The starting design is a 64-residue minibinder that lays two helices and their connecting loop against a mostly helical patch of a SAM-dependent methyltransferase from Bacillota.

Target: MKLSTRLHTIFEMVQDNCIAADIGCDHGLLPIALIQAGKCSHVYACDMRKGPLSRAQEAIAQCGLQDAITTRLCDGLQGLGDDVEVVIIAGMGFDTICHILTQGMDKVEHYKQIILQCNSRMEAMRRWLHENGFTIDAEELVKDHHYYQLLSVHKAPCTMREEQYLFGIHLDQHPLFKEYWTYILDKQKKL

Starting binder: MLTKREKRIQLLYIRKGLRKMGSSVSPELIELVDEVAEDVSDEDLERFKKTDPELVDDYLKRRQ

Structure prediction before any mutation:
């Protein structure tokens, strides 16, 4: 399996025995991995761009997975059926993620798990999630070429302290937390 | 994007958050913040007092 560290971490975060949707599926690597490992019984591979979606369709066909993975040319959550339990929205900016969730809020209320990978502005992302009635169930920190934070959330109100928007809820216990914040602070040094 | 002044104010917000979080790694990271922010100017503090006076008070108390 040739998943990047980021995609592999998302793969690990997906709950077992579910029907999932990968929003912005790119070339379809994550949907294929989810089916082949038996984590998902079905996956919707969604992208609004025809090029990436065509490459996903080719990869799915080469693996013989056309019956287990449905491709959709769609915008955000609009093309998803009521059978979807887990949604993945990864590799997107803060404003895009908020737009997708807002436009699909009627569907969002029913998902068991939403996995988010926001490219930047994680304090704003956590604040927005809290203000809009989401609970952060899990957090991951991964290093590849860049540091990435991943959130697993669901629609339910929660309490959060101000410092948790920036530092996360339990992320300070992650093995990479000190290294990550050292890196962030070192970038602000004048040398 | 951020100016030198804005970066130093952001460091004060990070410092405040680390103290409130109270994690086992907070003391080390607070020391690094203080090292990085060693030249927070009086001008920056005066500007920041107008927008977040409680944060400035906390910073000054910790450096005594």
């Amino acid at each position: 399996m040739k998943l990047s560290t980021r995609l592999h971490t998302i793969f690990e975060m997906v709950q077992d025995n579910c029907i999932a949707a990968d929003i912005g599926c790119d070339h379809g690597l994550l949907p294929i991995a989810l089916i082949q490992a038996g984590k998902c019984s079905h996956v919707y591979a969604c992208d609004m761009r025809k090029g990436p979606l065509s490459r996903a369709q080719e990869a799915i066909a080469q693996c013989g997975l056309q019956d287990a993975i449905t491709t959709r040319l769609c915008d955000g959550l609009q093309g998803l059926g009521d059978d979807v339990e887990v949604v993945i929205i990864a590799g997107m900016g803060f404003d895009t993620i908020c737009h997708i969730l807002t436009q699909g809020m009627d569907k969002v209320e029913h998902y068991k798990q939403i996995i988010l990978q926001c490219n930047s502005r994680m304090e704003a992302m956590r604040r927005w999630l809290h203000e809009n009635g989401f609970t952060i169930d899990a957090e991951e920190l991964v290093k590849d070429h860049h540091y990435y934070q991943l959130l697993s959330v669901h629609k339910a109100p929660c309490t959060m302290r101000e410092e948790q928007y920036l530092f996360g809820i339990h992320l300070d216990q992650h093995p990479l937390f000190k290294e990550y914040w050292t890196y962030i602070l070192d970038k602000q040094k004048k040398l | 994007m951020l100016t030198k002044r804005e970066k130093r104010i952001q460091l004060l917000y990070i410092r405040k958050g680390l103290r409130k979080m109270g994690s086992s790694v907070s003391p080390e990271l607070i020391e690094l913040v203080d090292e990085v922010a060693e030249d927070v100017s009086d001008e920056d503090l005066e500007r920041f007092k107008k927008t977040d006076p409680e944060l400035v008070d906390d910073y000054l108390k910790r450096r005594q």

All structures and binding effects here are computed, and it would take experiments to confirm them. Residues numbered above 100 belong to the target, and the rest to the binder.

On the binder's first helix, I14 rests against W181 and L185, while L18 and M21 meet F167. The loop reaches D172 and F177. On the second helix, L29 sits against W181, and L32, V33 and V36 gather around L185, flanked by salt bridges from E28 to K178 and from E35 to K189. Each new design is made from the best so far, the incumbent.

L18F+L32K+V33F scores far below the starting design. Both phenylalanines keep the old partners and K32 adds a salt bridge to D186, but V25 loses F177. Crowding by the rings or a charge beside the nonpolar L185 may outweigh the new bridge.

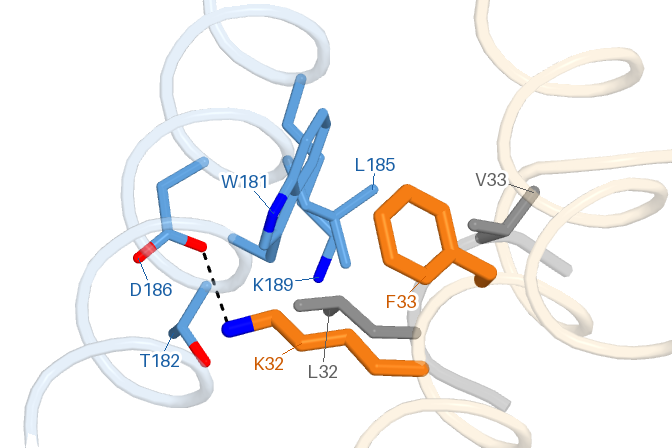
L32K and V33F are shown near L185 and D186, with old side chains in gray, new ones in orange and target residues in blue. Only one of the repeated predictions is pictured each time, with dashes for its possible hydrogen bonds; only those that persist from model to model count as bonds in the text.

K4Y+M21I+S23R scores about level with the start, which stays the incumbent. I21 lacks methionine's contact with F177, R23 gives up the hydrogen bond to D172, and position 4 remains without a steady partner. New contacts may compensate, since L18 reaches F177 and K20 pairs with E163.

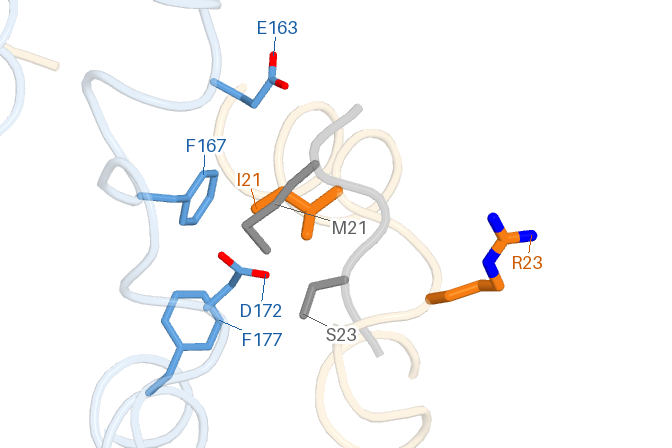
M21I and S23R appear with target residues F167, D172 and F177.

L29F+E35W+V36Y is expected to be a much weaker binder. It cannot be placed reliably on the target, so its contacts are unknown. Three aromatics may be too bulky along W181, L185 and K189, and the acid that paired with K189 is gone.

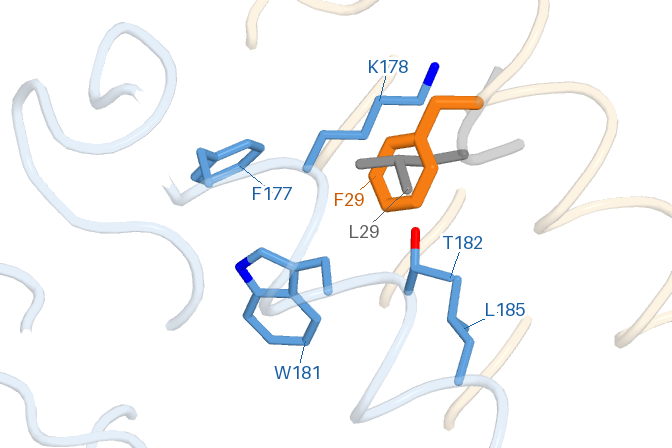
L29F is drawn with target residues F177, W181 and L185.

For K20R+L32F, the predicted effect is negative. R20 stays against E163, and F32 adds D186 to leucine's contacts with T182 and L185. Elsewhere L18 gains F177 and V36 loses Q188. These small shifts do not clearly explain the drop.

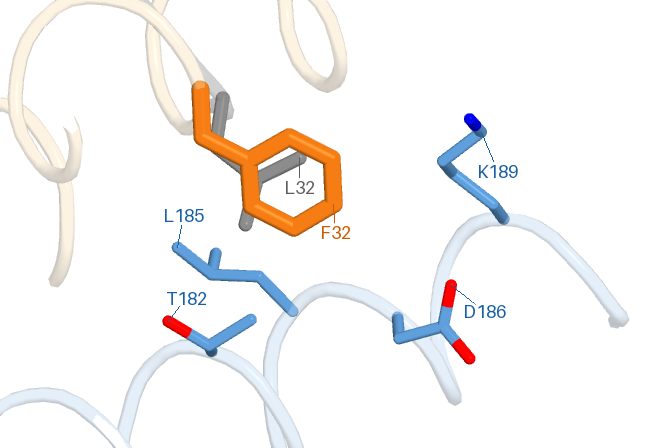
L32F is shown beside target residues T182, L185 and D186.

K7R+Q10F+R19H is predicted to strengthen binding and becomes the incumbent. Where K7 only grazed Q188, R7 lies against it and hydrogen-bonds to its backbone. F10 trades a hydrogen bond to Q188 for packing against I184 and Q188, while position 19 has no steady contact either way. I14 also gains F167, and K20 bridges to E163. Broader nonpolar contact plausibly helps, though no substitution is tested alone.

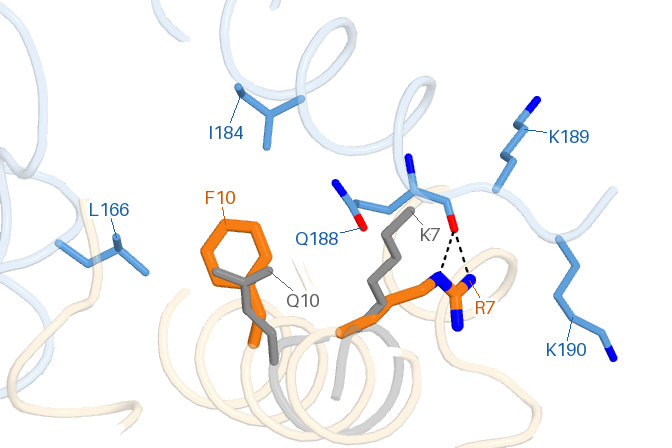
K7R and Q10F appear with target residues I184 and Q188.

Y13R+S26P+V33A scores above the incumbent and replaces it. Position 13 moves from brushing F167 to brushing E123 and L166, bringing a positive charge near an acid. P26 and A33 keep their predecessors' contacts with K178 and L185, respectively. Proline might stiffen the loop, but the contacts leave the cause open.

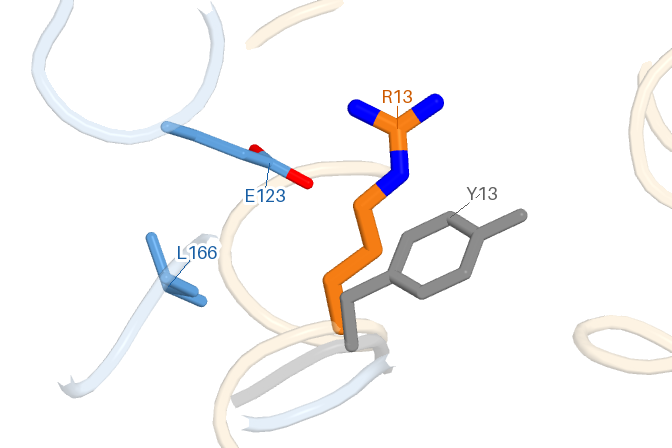
Y13R is drawn with target residues E123 and L166.

The predicted effect of L32F+D39L is positive, and both substitutions carry forward. F32 again spans T182, L185 and D186. L39 leans on K189, where aspartate had no steady contact, perhaps using the lysine's hydrocarbon stem. Since L32F lost alongside K20R, its companion substitution or the changed background probably matters.

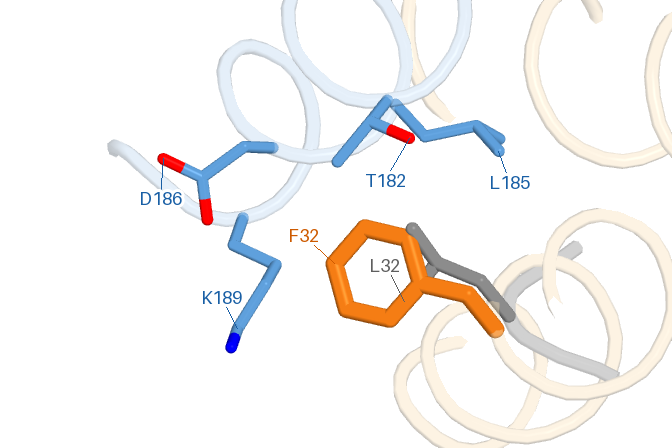
L32F appears among target residues T182, L185, D186 and K189.

R7M+K20L+E28I is predicted to weaken binding. M7 keeps L191 and adds Q188, but L20 and I28 cannot form the salt bridges to E163 and K178. Leaving those target charges unpaired is a likely cost.

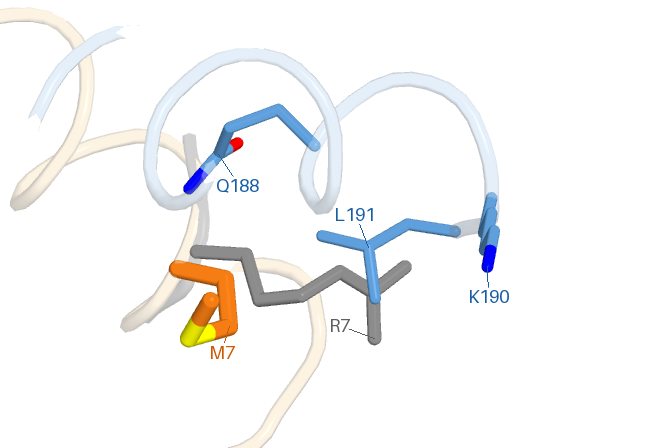
R7M is shown with target residues Q188, K190 and L191.

R7L+I14N scores far below the incumbent, and no dependable bound arrangement emerges. R7 had rested on L191, and I14 on F167, W181 and L185. An amide probably suits that greasy patch poorly, because it would shed water without finding good hydrogen-bond partners.

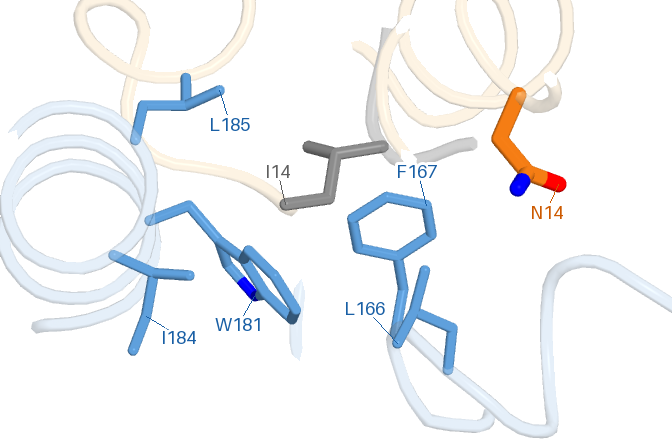
I14N is overlaid on the incumbent's pose near target residues F167, W181 and L185.

With R7K+L29F+F32N, the predicted effect is strongly negative. The binder's position is uncertain, so only the old contacts offer clues. A ring may not fit where L29 meets F177 and W181, and asparagine would remove nonpolar cover from L185.

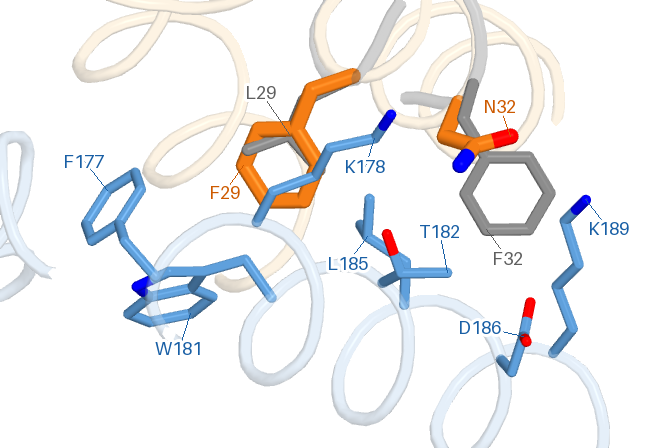
L29F and F32N appear with target residues F177, W181, T182 and L185.

I14R+L29R+F32V is expected to be a far weaker binder, with no trustworthy placement. Both side chains that met W181 become long and charged, while position 32 shrinks. The cost of burying arginines in a hydrophobic interface is a reasonable explanation.

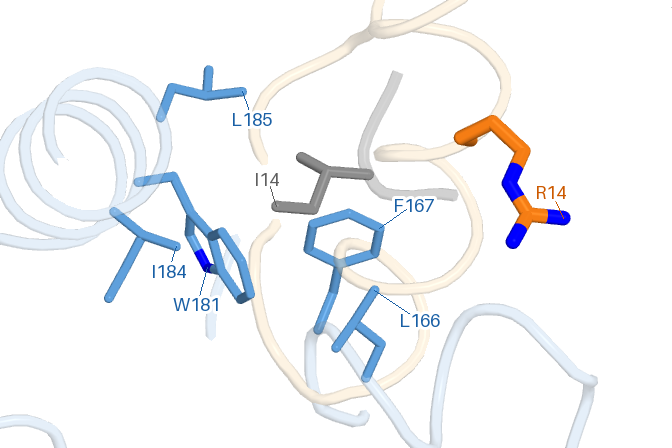
I14R is laid onto the incumbent's pose beside target residues F167, W181 and L185.

K4P+L11Q+R13K leaves predicted binding essentially unchanged, so the incumbent stays. P4 makes fuller contact with L191, and Q11 meets Q188 as leucine did. K13 keeps the salt bridge that R13 now makes with E123 and avoids the like charge of R127, suggesting that either basic residue can serve.

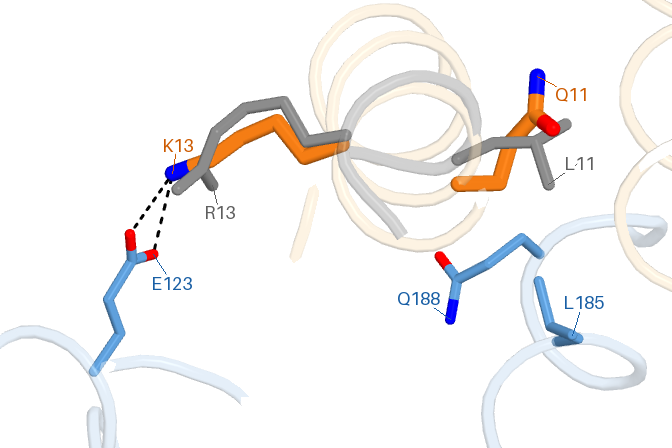
R13K and L11Q are drawn with target residues E123 and Q188.

L18S+E28A+L29F is predicted to weaken binding sharply. The model settles on no reliable complex. The substitutions remove a hydrophobic partner for F167 and the charge facing K178. L29F is also common to three designs that lose their placement, which makes it suspect without isolating it.

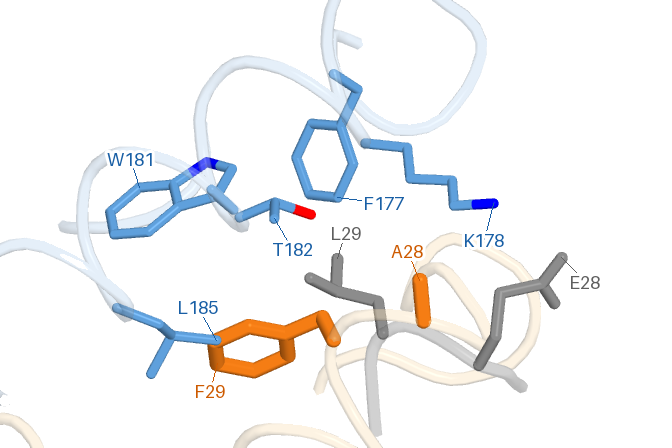
L29F and E28A are superimposed on the incumbent's pose with target residues F177, K178 and W181.

E28R+F32W+L39F scores far below the incumbent. R28 replaces the salt bridge to K178 with a like charge that hardly makes contact, and W32 loses L185 despite its size. F39 still meets K189, so the first two substitutions look more responsible.

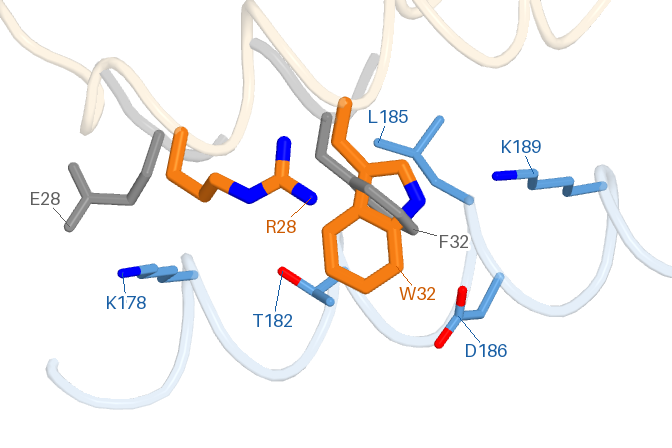
F32W and E28R appear with target residues K178, T182, L185 and D186.

For F10Q+R13Y+M21F, the predicted effect is large and negative. F21 spreads onto E163, G168 and F177 and gains a backbone hydrogen bond to R161. However, Q10 loses I184 and only skims L166, and Y13 drops the bridge to E123. The added contact apparently cannot make up for those losses.

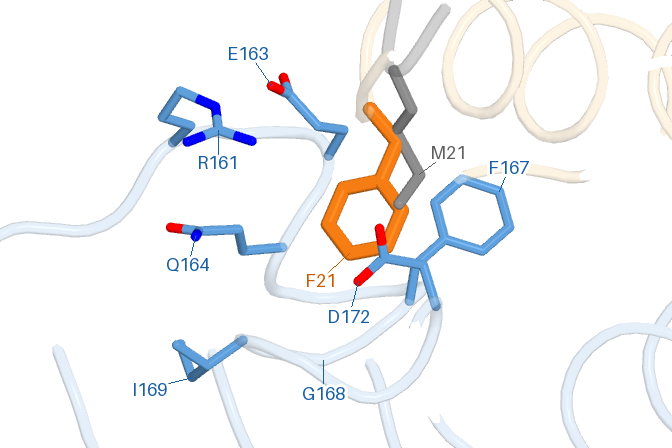
M21F is shown among target residues R161, E163, F167 and D172.

R8H+F10V+S24T is expected to be a weaker binder. H8 loses arginine's hydrogen bond to the Q188 backbone, and V10 seems too short to reach L166 and I184. T24 preserves the hydrogen bond to D172, making it the less likely cause.

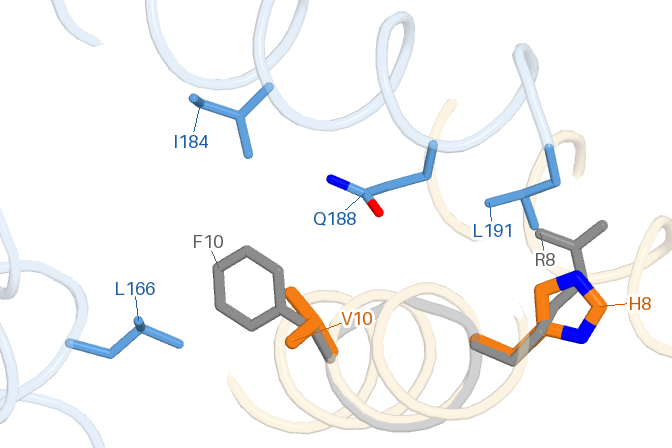
F10V and R8H are drawn with target residues L166, I184 and Q188.

R7Q+R13Y+I14Y is predicted to weaken binding greatly, and how it would sit is unresolved. Tyrosine may be too large for the space I14 fills among F167, W181 and L185, and the charge paired with E123 disappears too.

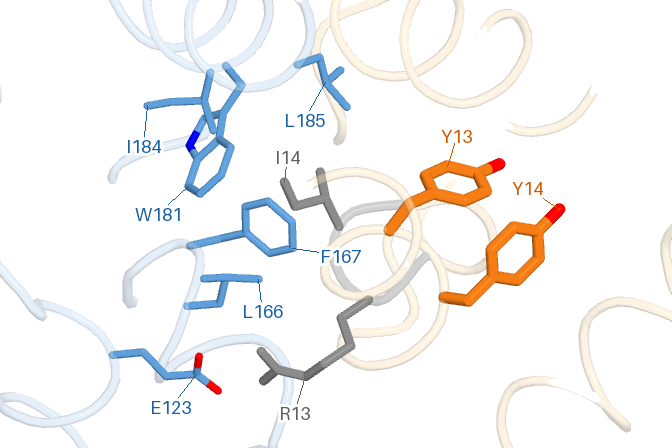
I14Y and R13Y are overlaid on the incumbent's pose with target residues E123, F167 and W181.

L11V+K20R scores above the incumbent and takes its place. V11 still meets Q188, R20 retains the bridge to E163, and R7 regains its packing against Q188. Such similar contacts explain little. K20R was also in a losing design, so arginine is not clearly preferable by itself.

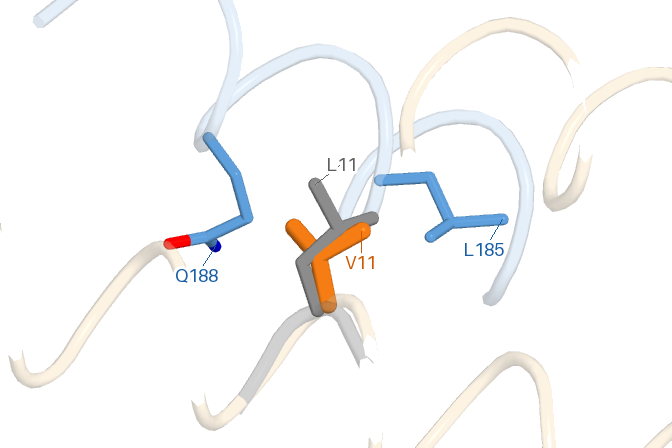
L11V appears beside target residues L185 and Q188.

That design is the best overall. It carries K7R+Q10F+L11V+Y13R+R19H+K20R+S26P+L32F+V33A+D39L, has a confidently modelled interface, and is expected to be a much stronger binder than the start.

Final binder: MLTKRERRIFVLRIRKGLHRMGSSVPPELIEFADEVAELVSDEDLERFKKTDPELVDDYLKRRQ

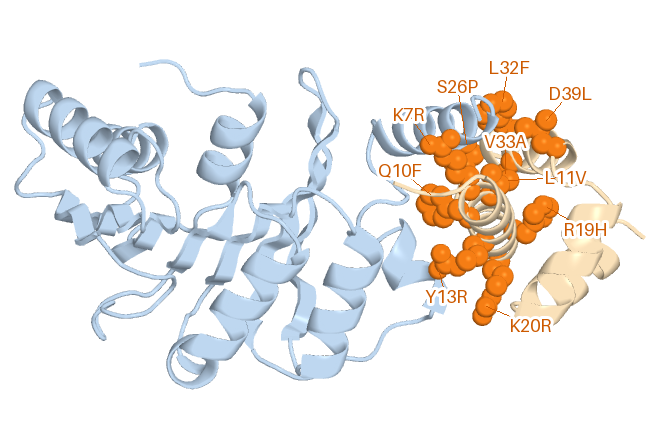
The final complex shows the target in pale blue and the binder in pale orange, with side chains that differ from the start as orange spheres.

For this target, the predictions favor a closely fitted hydrophobic center. That means aliphatic side chains at binder positions 14, 18 and 29, supported by M21, against the target's F167, F177, W181 and L185. They also favor phenylalanine at 10 reaching L166 and I184, and leucine or phenylalanine at 32 covering L185, with F32 doing best alongside L39 on K189.

Around the rim, they favor complementary charges: basic residues at 13 and 20 for E123 and E163, and arginine at 7 near Q188 and L191. Keeping an acid at 28 near K178 also looks prudent, although that bridge is absent from the final model. Positions 4 and 11 appear more tolerant.

The predictions argue against polar, charged or aromatic replacements at 14 and 29, polar or oversized residues at 32, shrinking F10, and stripping the rim of its charges. Every design changes several residues at once, so each of these preferences is an inference from combinations.